# Substitutions in a minibinder against a Paraclostridium bifermentans protein

The target is an endonuclease/exonuclease/phosphatase family protein from Paraclostridium bifermentans, possibly just one domain of it.

Target sequence: MKIITYNIHKGMDAHNKDTLNGLLSFFKKINADVICLQEVLESIHYKILNDLNIKGYFFKTVELKGDNYGIAIYFIECVKHIDGFYLSSKKEQRGFIHTQFFINNKLVNIINTHLGLNEEEKYRLRKFIVM

The site includes the target's strands around Met1–Asn7 and Lys106–Leu117, a neighboring patch around Phe85 and Phe96, and helices carrying Phe26 and Leu125. The 94-residue binder starts out pairing its strands 3 and 4 with the target's strands and laying its helix across the patch.

Starting binder: DDDDESYTLIYIEVRFPDGSVKTYLLFVEYNDDDDDENNVVDIDIEFPPDAEYTIFIRGNADVDDDDDDDDDEIDDLRDDFEEEVDEIYEIIES

Here is the predicted structure of the unmutated complex.
Amino acid sequence: MKIITYNIHKGMDAHNKDTLNGLLSFFKKINADVICLQEVLESIHYKILNDLNIKGYFFKTVELKGDNYGIAIYFIECVKHIDGFYLSSKKEQRGFIHTQFFINNKLVNIINTHLGLNEEEKYRLRKFIVM
Amino acid sequence: DDDDESYTLIYIEVRFPDGSVKTYLLFVEYNDDDDDENNVVDIDIEFPPDAEYTIFIRGNADVDDDDDDDDDEIDDLRDDFEEEVDEIYEIIES
Repeated sequence: MKIITYNIHKGMDAHNKDTLNGLLSFFKKINADVICLQEVLESIHYKILNDLNIKGYFFKTVELKGDNYGIAIYFIECVKHIDGFYLSSKKEQRGFIHTQFFINNKLVNIINTHLGLNEEEKYRLRKFIVM
Repeated sequence: DDDDESYTLIYIEVRFPDGSVKTYLLFVEYNDDDDDENNVVDIDIEFPPDAEYTIFIRGNADVDDDDDDDDDEIDDLRDDFEEEVDEIYEIIES
């Protein structure tokens, strides 16, 4: 099973340039079974649905002026269940999407969440590359 | 510049019909080069029938350098993620 996980930074790169077309080309190239995105604007969610002609689910965690912000998942398979939930959060409201797939007579749960820089958790991750 | 060292954490739990559980913890380094393939996770686990699979994805775990982060970093990260996983299970099972 091929999964994309990508923090899209509201569709912007480190230089505040729009990256959406490049991201869409990448998603089409990989043709993953599931796409899990973080830092998604709701306006961008609808652009992704339309351009990829794919099913998806957006879960709002923060309300912004004129737009909503959260996390999203996109999929080709039929979903058995999908819902979004809030997590305990101190600064920026966090949440997760729980999606259940029934694939080849197997129940597969995918939980997409996001850990922001300003959460109180601190990690040193450079030493730990895929085991 | 801190964004160049972001990591995605992936925890895979396989729950078998006999109630036994097998777990996998993955760290995926996300770099700022145009190499987007680091954002692709290919899970090639042969799934026996009737097992339930739960894949927890915590995107973009940016890391602050902390004086207390010694050789037990994996244990701290695992414990912290396991606490979040426990909260998630409590929510979806309620």

Every structure and binding effect here is computed, not measured. Each round makes substitutions in the template, meaning the best binder so far.

## The helix, strand 3 and nearby loops

Round 1 makes E5Q and E73D. Binder Glu5 grazes target Arg126, and Glu73 forms a salt bridge with target Lys127. The predicted interaction is essentially unaffected, so the template stays. The binder shifts and neither new residue holds a steady contact, which suggests that this salt bridge is dispensable.

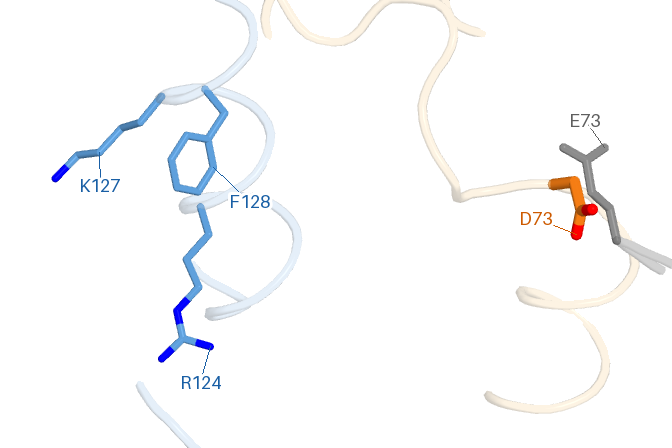
E73D near target Arg124, Lys127 and Phe128, with the old side chain gray, the new one orange and target residues blue. Here and below, any dashes link polar atoms that lie close in one sampled model; some don't hold up in repeat predictions, and the text doesn't count them.

Round 2 pairs I43M with E87F. Binder Ile43 shares a backbone hydrogen bond with target Met1, while helix residue Glu87 rests against target Leu87 and Ser88 and hydrogen-bonds to the latter. The modeled complex suggests looser binding. Met43 keeps the backbone bond and packs on target Met1 and Ile3, and Phe87 meets target Leu87 and Leu125 in a shifted pose. The extra nonpolar contact may not repay losing the Ser88 bonds and binder Glu84's salt bridge to target Arg94.

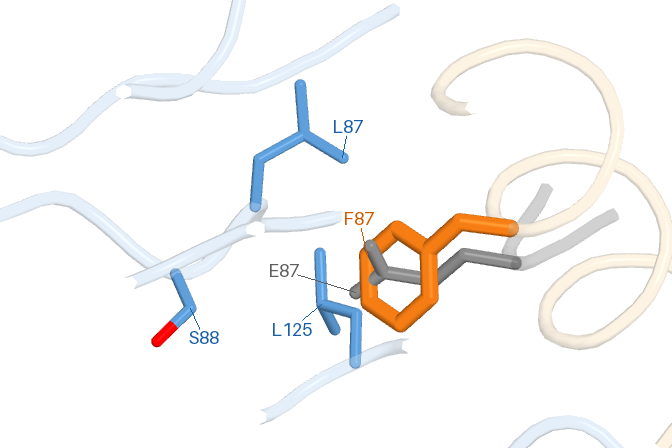
E87F with target Leu87, Ser88 and Leu125.

Round 3 combines D69G, at a loop position without steady contact, with E87I, again replacing the partner of target Ser88. The pair is likely detrimental to binding. The binder moves, Gly69 brushes target Lys122, and Ile87 finds no steady partner. Neither nonpolar replacement can reproduce glutamate's side-chain hydrogen bonding, a plausible explanation for both setbacks.

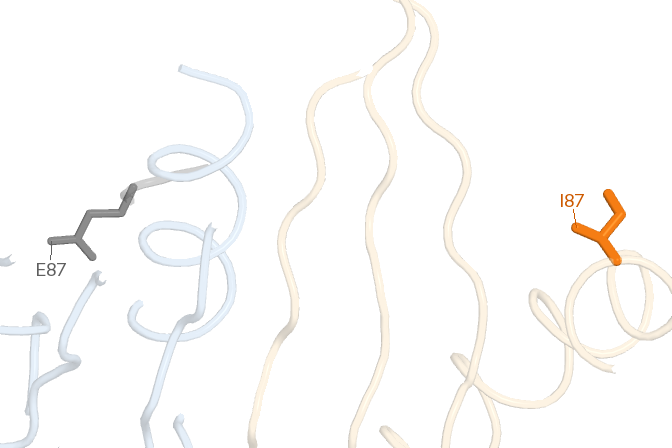
E87I, with the old binder laid onto the new pose and no target residue close enough to draw.

Round 4 tries E29D and I43L. Binder Glu29, on strand 2, has no steady contact, and Ile43 has its backbone bond to target Met1. The variant is predicted to be affinity-neutral and is not kept. Asp29 stays unengaged and Leu43 preserves the bond, as fits a contact made by the main chain.

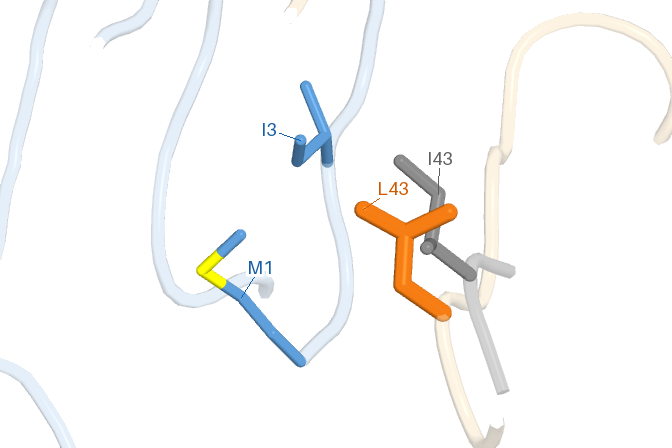
I43L beside target Met1 and Ile3.

## The loops and contacts with the target's helices

Round 5 brings E5W and D36I. Binder Glu5 skims target Arg126, while loop residue Asp36 hydrogen-bonds to target Tyr6 and packs against it and Phe26. The predicted interaction hardly changes, and the template stands. Trp5 has no steady contact, and Ile36 lies against target Tyr6, Leu23 and Phe26. Nonpolar packing may roughly offset the lost hydrogen bond.

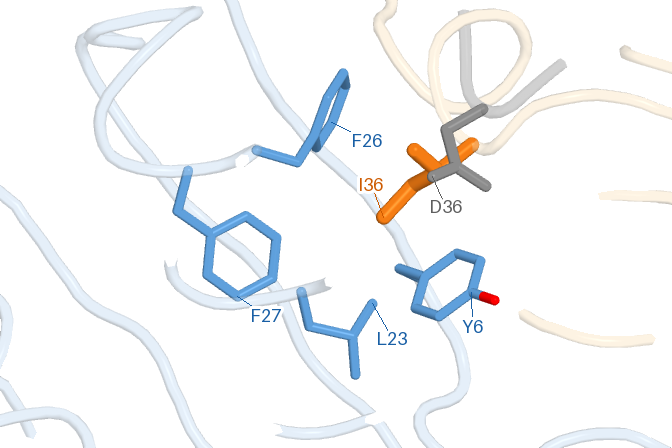
D36I among target Tyr6, Leu23, Phe26 and Phe27.

Round 6 makes I43Q and D64W, replacing the backbone partner of target Met1 and a loop residue that grazes target Tyr123. The model suggests no real change in binding, so neither is kept. In a shifted pose, Gln43 only brushes target Val130, Trp64 holds no contact, and binder Asn39 loses its backbone bond to target Thr5. The contacts don't explain the even result.

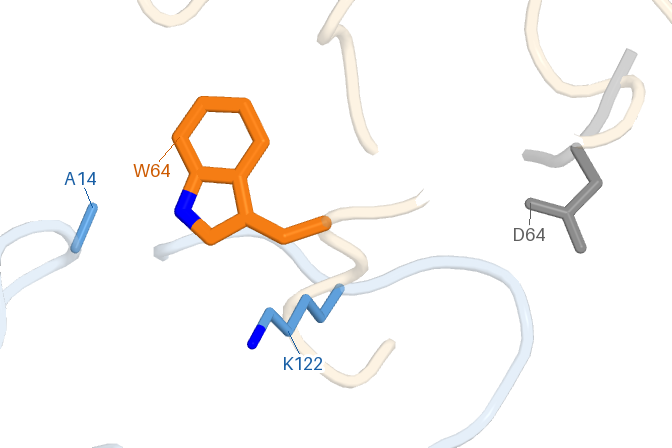
D64W near target Ala14 and Lys122, with the old binder laid onto the new pose.

Round 7 tests T54S and L77K. Binder Thr54, on strand 4, packs on and hydrogen-bonds to target Asn109, and helix residue Leu77 sits against target Leu125 and Phe128. The pair is likely harmful to binding. The pose shifts, Ser54 retains only the hydrogen bond, and Lys77 has no steady contact. A charge probably suits that nonpolar surface poorly, though threonine's lost methyl could also matter.

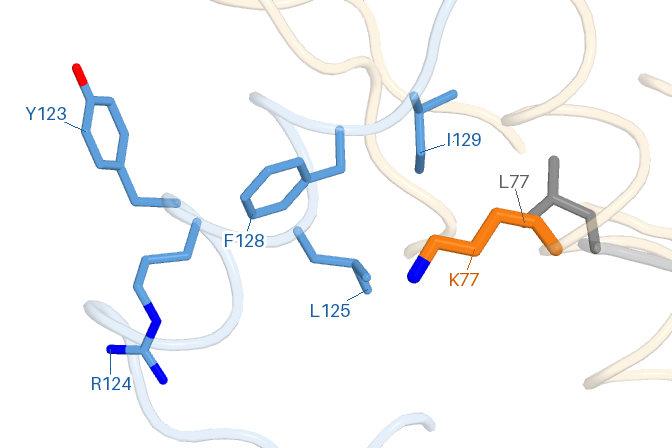
L77K near target Arg124, Leu125, Phe128 and Ile129.

## Strands 3 and 4 and their surroundings

Round 8 introduces N60I and D65E. Binder Asn60, on strand 4, lightly touches target Asn7, His114 and Leu115, and loop residue Asp65 has no steady partner. This is a predicted affinity-enhancing change and becomes the template. Ile60 only grazes target Asn7 and Leu115, and Glu65 sits near the like-charged target Glu119. However, binder Ala61 gains a backbone bond with target Leu115. Isoleucine favors strands and may help extend the pairing, but its effect isn't isolated.

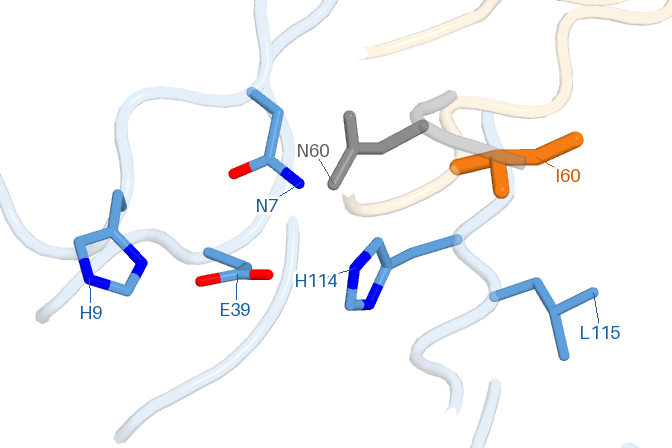
N60I with target Asn7, His9, Glu39, His114 and Leu115.

Round 9 makes V40S and T54N. Binder Val40, on strand 3, packs against target Lys2, Phe26 and Ile30, and Thr54 against target Asn109. The predicted interaction suffers. Asn54 still hydrogen-bonds to Asn109, but Ser40 makes only glancing contacts, the pose moves and the new Ala61 bond disappears. Both substitutions remove a beta-branched side chain, which may weaken packing and strand structure alike.

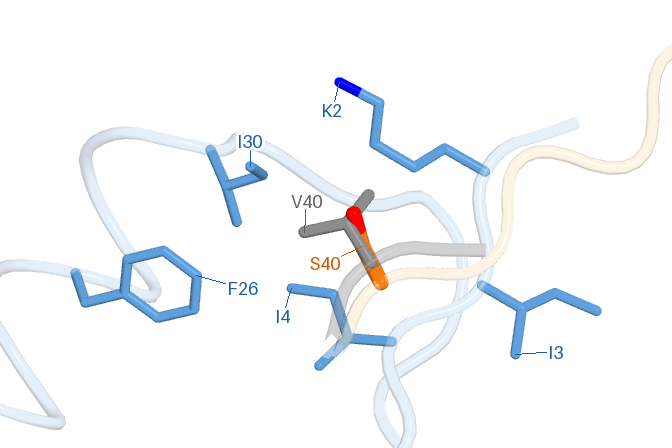
V40S with target Lys2, Ile3, Ile4, Phe26 and Ile30.

Round 10 combines D42E and I43V on strand 3. Binder Asp42 grazes target Met1 and Lys2, beside Ile43's backbone bond to Met1. The modeled complex suggests much looser binding. Both new residues end up by target Ile129, and binder Asn39 loses its bonds to target Thr5. The strand seems to have left its partner, though the contacts don't show why such mild substitutions would move it.

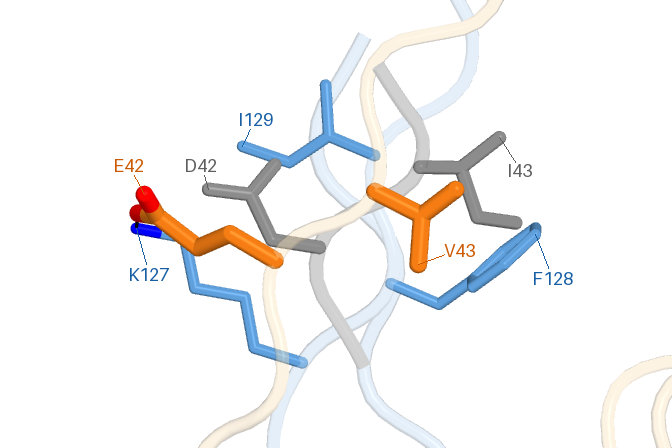
D42E and I43V near target Lys127, Phe128 and Ile129, with the old binder laid onto the new pose.

Round 11 tries D32M and D80E. Binder loop residue Asp32 has no steady contact, and helix residue Asp80 just reaches target Leu115. The pair is likely beneficial for binding and becomes the template. Met32 packs on target Tyr6, Thr19 and Leu23, while Glu80 holds no contact and binder Asp36 lets go of target Tyr6 and Phe26. Binder Tyr7 now meets target Lys122, Thr8 hydrogen-bonds to target Thr5, and Leu25 meets target Ile129. Methionine covering a largely nonpolar patch is the likelier contributor, although Glu80 may help indirectly.

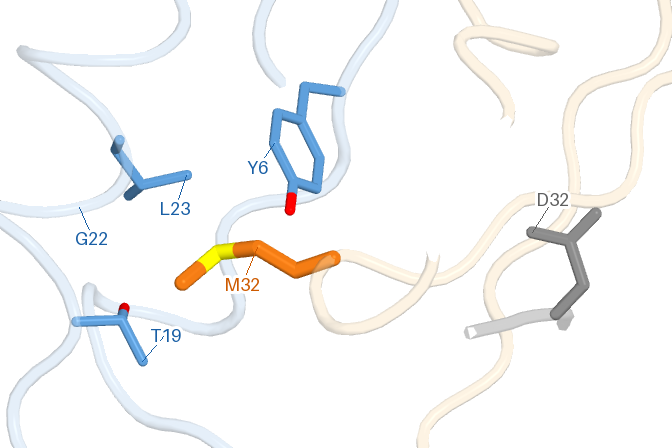
D32M with target Tyr6, Thr19, Gly22 and Leu23, with the old binder laid onto the new pose.

Round 12 pairs D36P with V40S. Binder Asp36 now has no steady partner, and Val40 packs on target Lys2 and Ile30. The variant is predicted to reduce affinity sharply. Pro36 meets target Leu23 and Phe26, and Ser40 meets Phe26, but the binder shifts and loses the recent Tyr7, Thr8 and Leu25 contacts. Serine may again be too small and polar, and proline may constrain a loop that earlier accepted isoleucine.

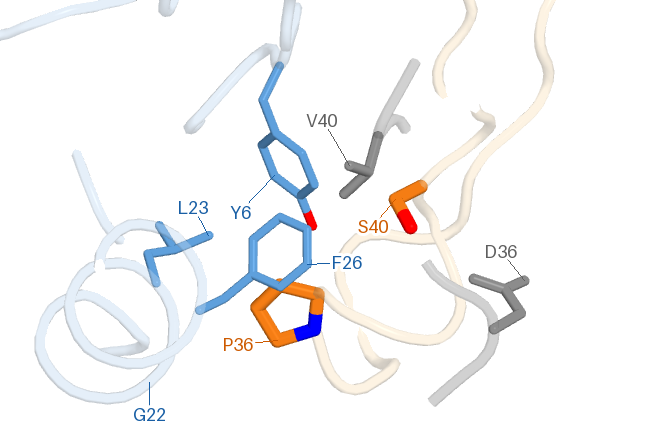
V40S and D36P near target Tyr6, Leu23 and Phe26, with the old binder laid onto the new pose.

Round 13 makes D42E and D72E. Binder Asp42 lightly touches target Met1 and Lys2, and loop residue Asp72 has no steady contact. The predicted interaction suffers badly. Glu42 packs on target Lys2 and Glu72 brushes target Phe128, but the pose shifts and the same Tyr7, Thr8 and Leu25 contacts go. Suspicion falls on Glu42, shared with round 10.

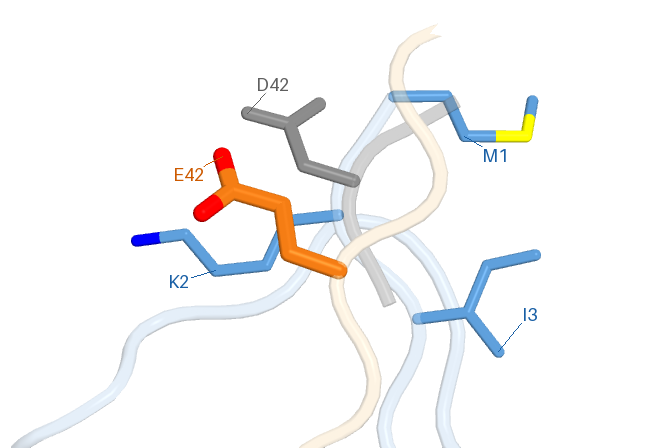
D42E beside target Met1, Lys2 and Ile3.

## Where the binder's strands pair with the target

Round 14 combines D42E, beside target Met1 and Lys2, with G59S. Binder Gly59, on strand 4, makes backbone bonds with target Thr113 and Leu115. The model suggests far weaker binding. Glu42 forms a salt bridge with target Lys2, and Ser59 keeps its backbone bonds, adds one to target His114 and packs on target Gln38. Yet the binder moves and its Tyr7 and Thr8 contacts are lost, so the local gains may come at the expense of overall fit.

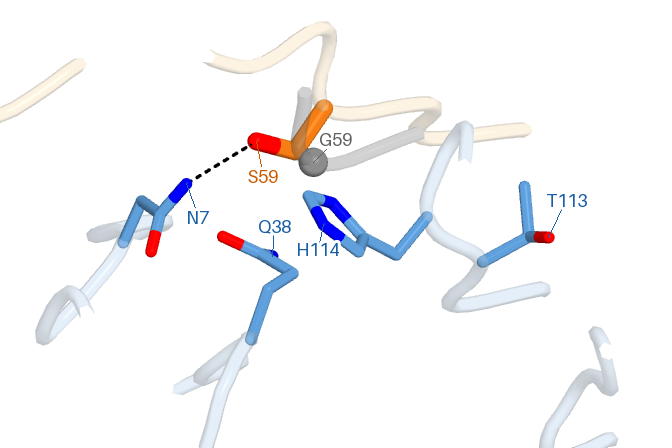
G59S with target Asn7, Gln38, Thr113 and His114.

Round 15 tests I43V and G59S, both at positions whose backbones pair with the target, at Met1 and at Thr113 and Leu115 respectively. The pair is likely very detrimental to binding. Those bonds survive, and Ser59 also hydrogen-bonds to target Gln38, but the binder's Tyr7, Thr8 and Leu25 contacts vanish. Even a small side chain at 59 may crowd the junction.

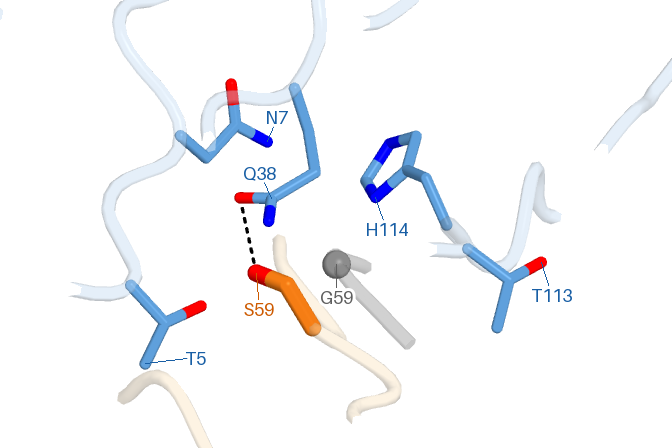
G59S with target Thr5, Asn7, Gln38, Thr113 and His114.

Round 16 brings together D36P and D42E, replacing the binder's unengaged loop aspartate and the one grazing target Met1 and Lys2. A large reduction in affinity is predicted. Pro36 packs on target Leu23 and Phe26, Glu42 has no steady partner, and the shifted pose puts binder Asp33 near target Asp13. That repulsion and the loss of the Tyr7, Thr8 and Leu25 contacts probably outweigh proline's packing.

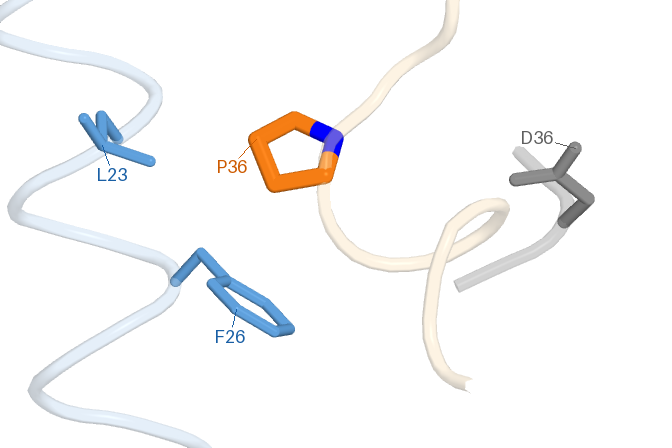
D36P beside target Leu23 and Phe26, with the old binder laid onto the new pose.

Round 17 makes G59S and E73V. Binder Gly59 pairs with target Thr113 and Leu115, and Glu73 now just brushes target Glu121. The predicted interaction suffers, though less than in the other Ser59 rounds. Ser59 again presses on target Gln38, Val73 packs on target Ile129, and the shifted binder loses the Tyr7, Thr8 and Leu25 contacts. Valine's packing may soften a penalty from serine.

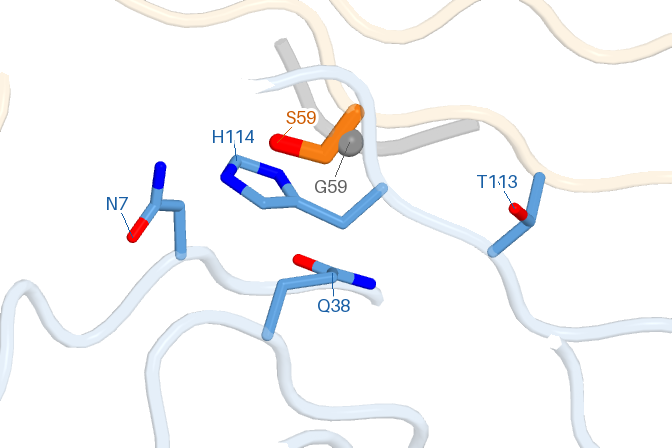
G59S next to target Asn7, Gln38, Thr113 and His114.

## What the target wants from a binder

The best design is the round 11 template, carrying D32M, N60I, D65E and D80E. It is predicted to bind far better than the starting binder, with a confidently modeled interface.

Final binder: DDDDESYTLIYIEVRFPDGSVKTYLLFVEYNMDDDDENNVVDIDIEFPPDAEYTIFIRGIADVDEDDDDDDDEIDDLRDEFEEEVDEIYEIIES

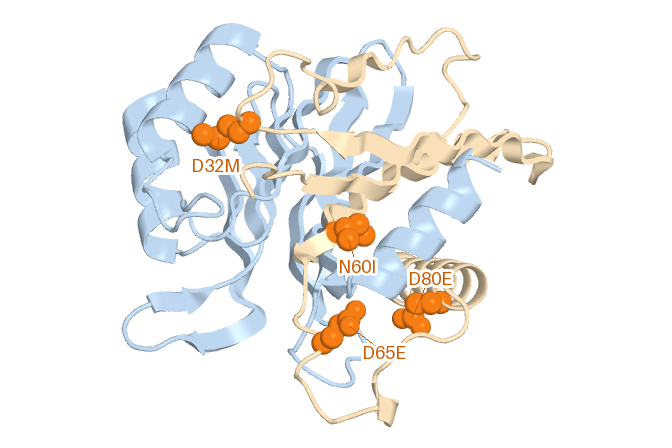
The final complex, with the target pale blue, the binder pale orange and side chains that differ from the start as orange spheres.

The predictions favor backbone pairing along both target strands. Binder Asn39, Val41 and Ile43 pair with target Thr5, Ile3 and Met1, while the stretch from Tyr53 to Val63 follows target Leu107 to Leu117.

Around that pairing, they favor nonpolar side chains on nonpolar patches. Binder Met32 covers target Tyr6 and Leu23, Val40 meets target Ile30, Leu77 meets target Leu125, and Ile88, Ile91 and Ile92 cover target Phe96. In the final model, binder Ile60 also packs against target Leu115, Leu117, Lys122 and Leu125. The polar contacts to preserve appear to be binder Glu87 with target Ser88, Glu84 with target Arg94, and Thr8 with target Thr5.

The predictions also favor keeping binder Asp42, Thr54 and Gly59, and avoiding proline at 36, serine at 40, valine at 43, lysine at 77 and nonpolar residues at 87. Since every substitution comes with a partner, these are inferences, best supported for the repeatedly tested D42E and G59S. Both can add local contacts while the predicted complex gets worse, so check what each substitution costs elsewhere in the interface.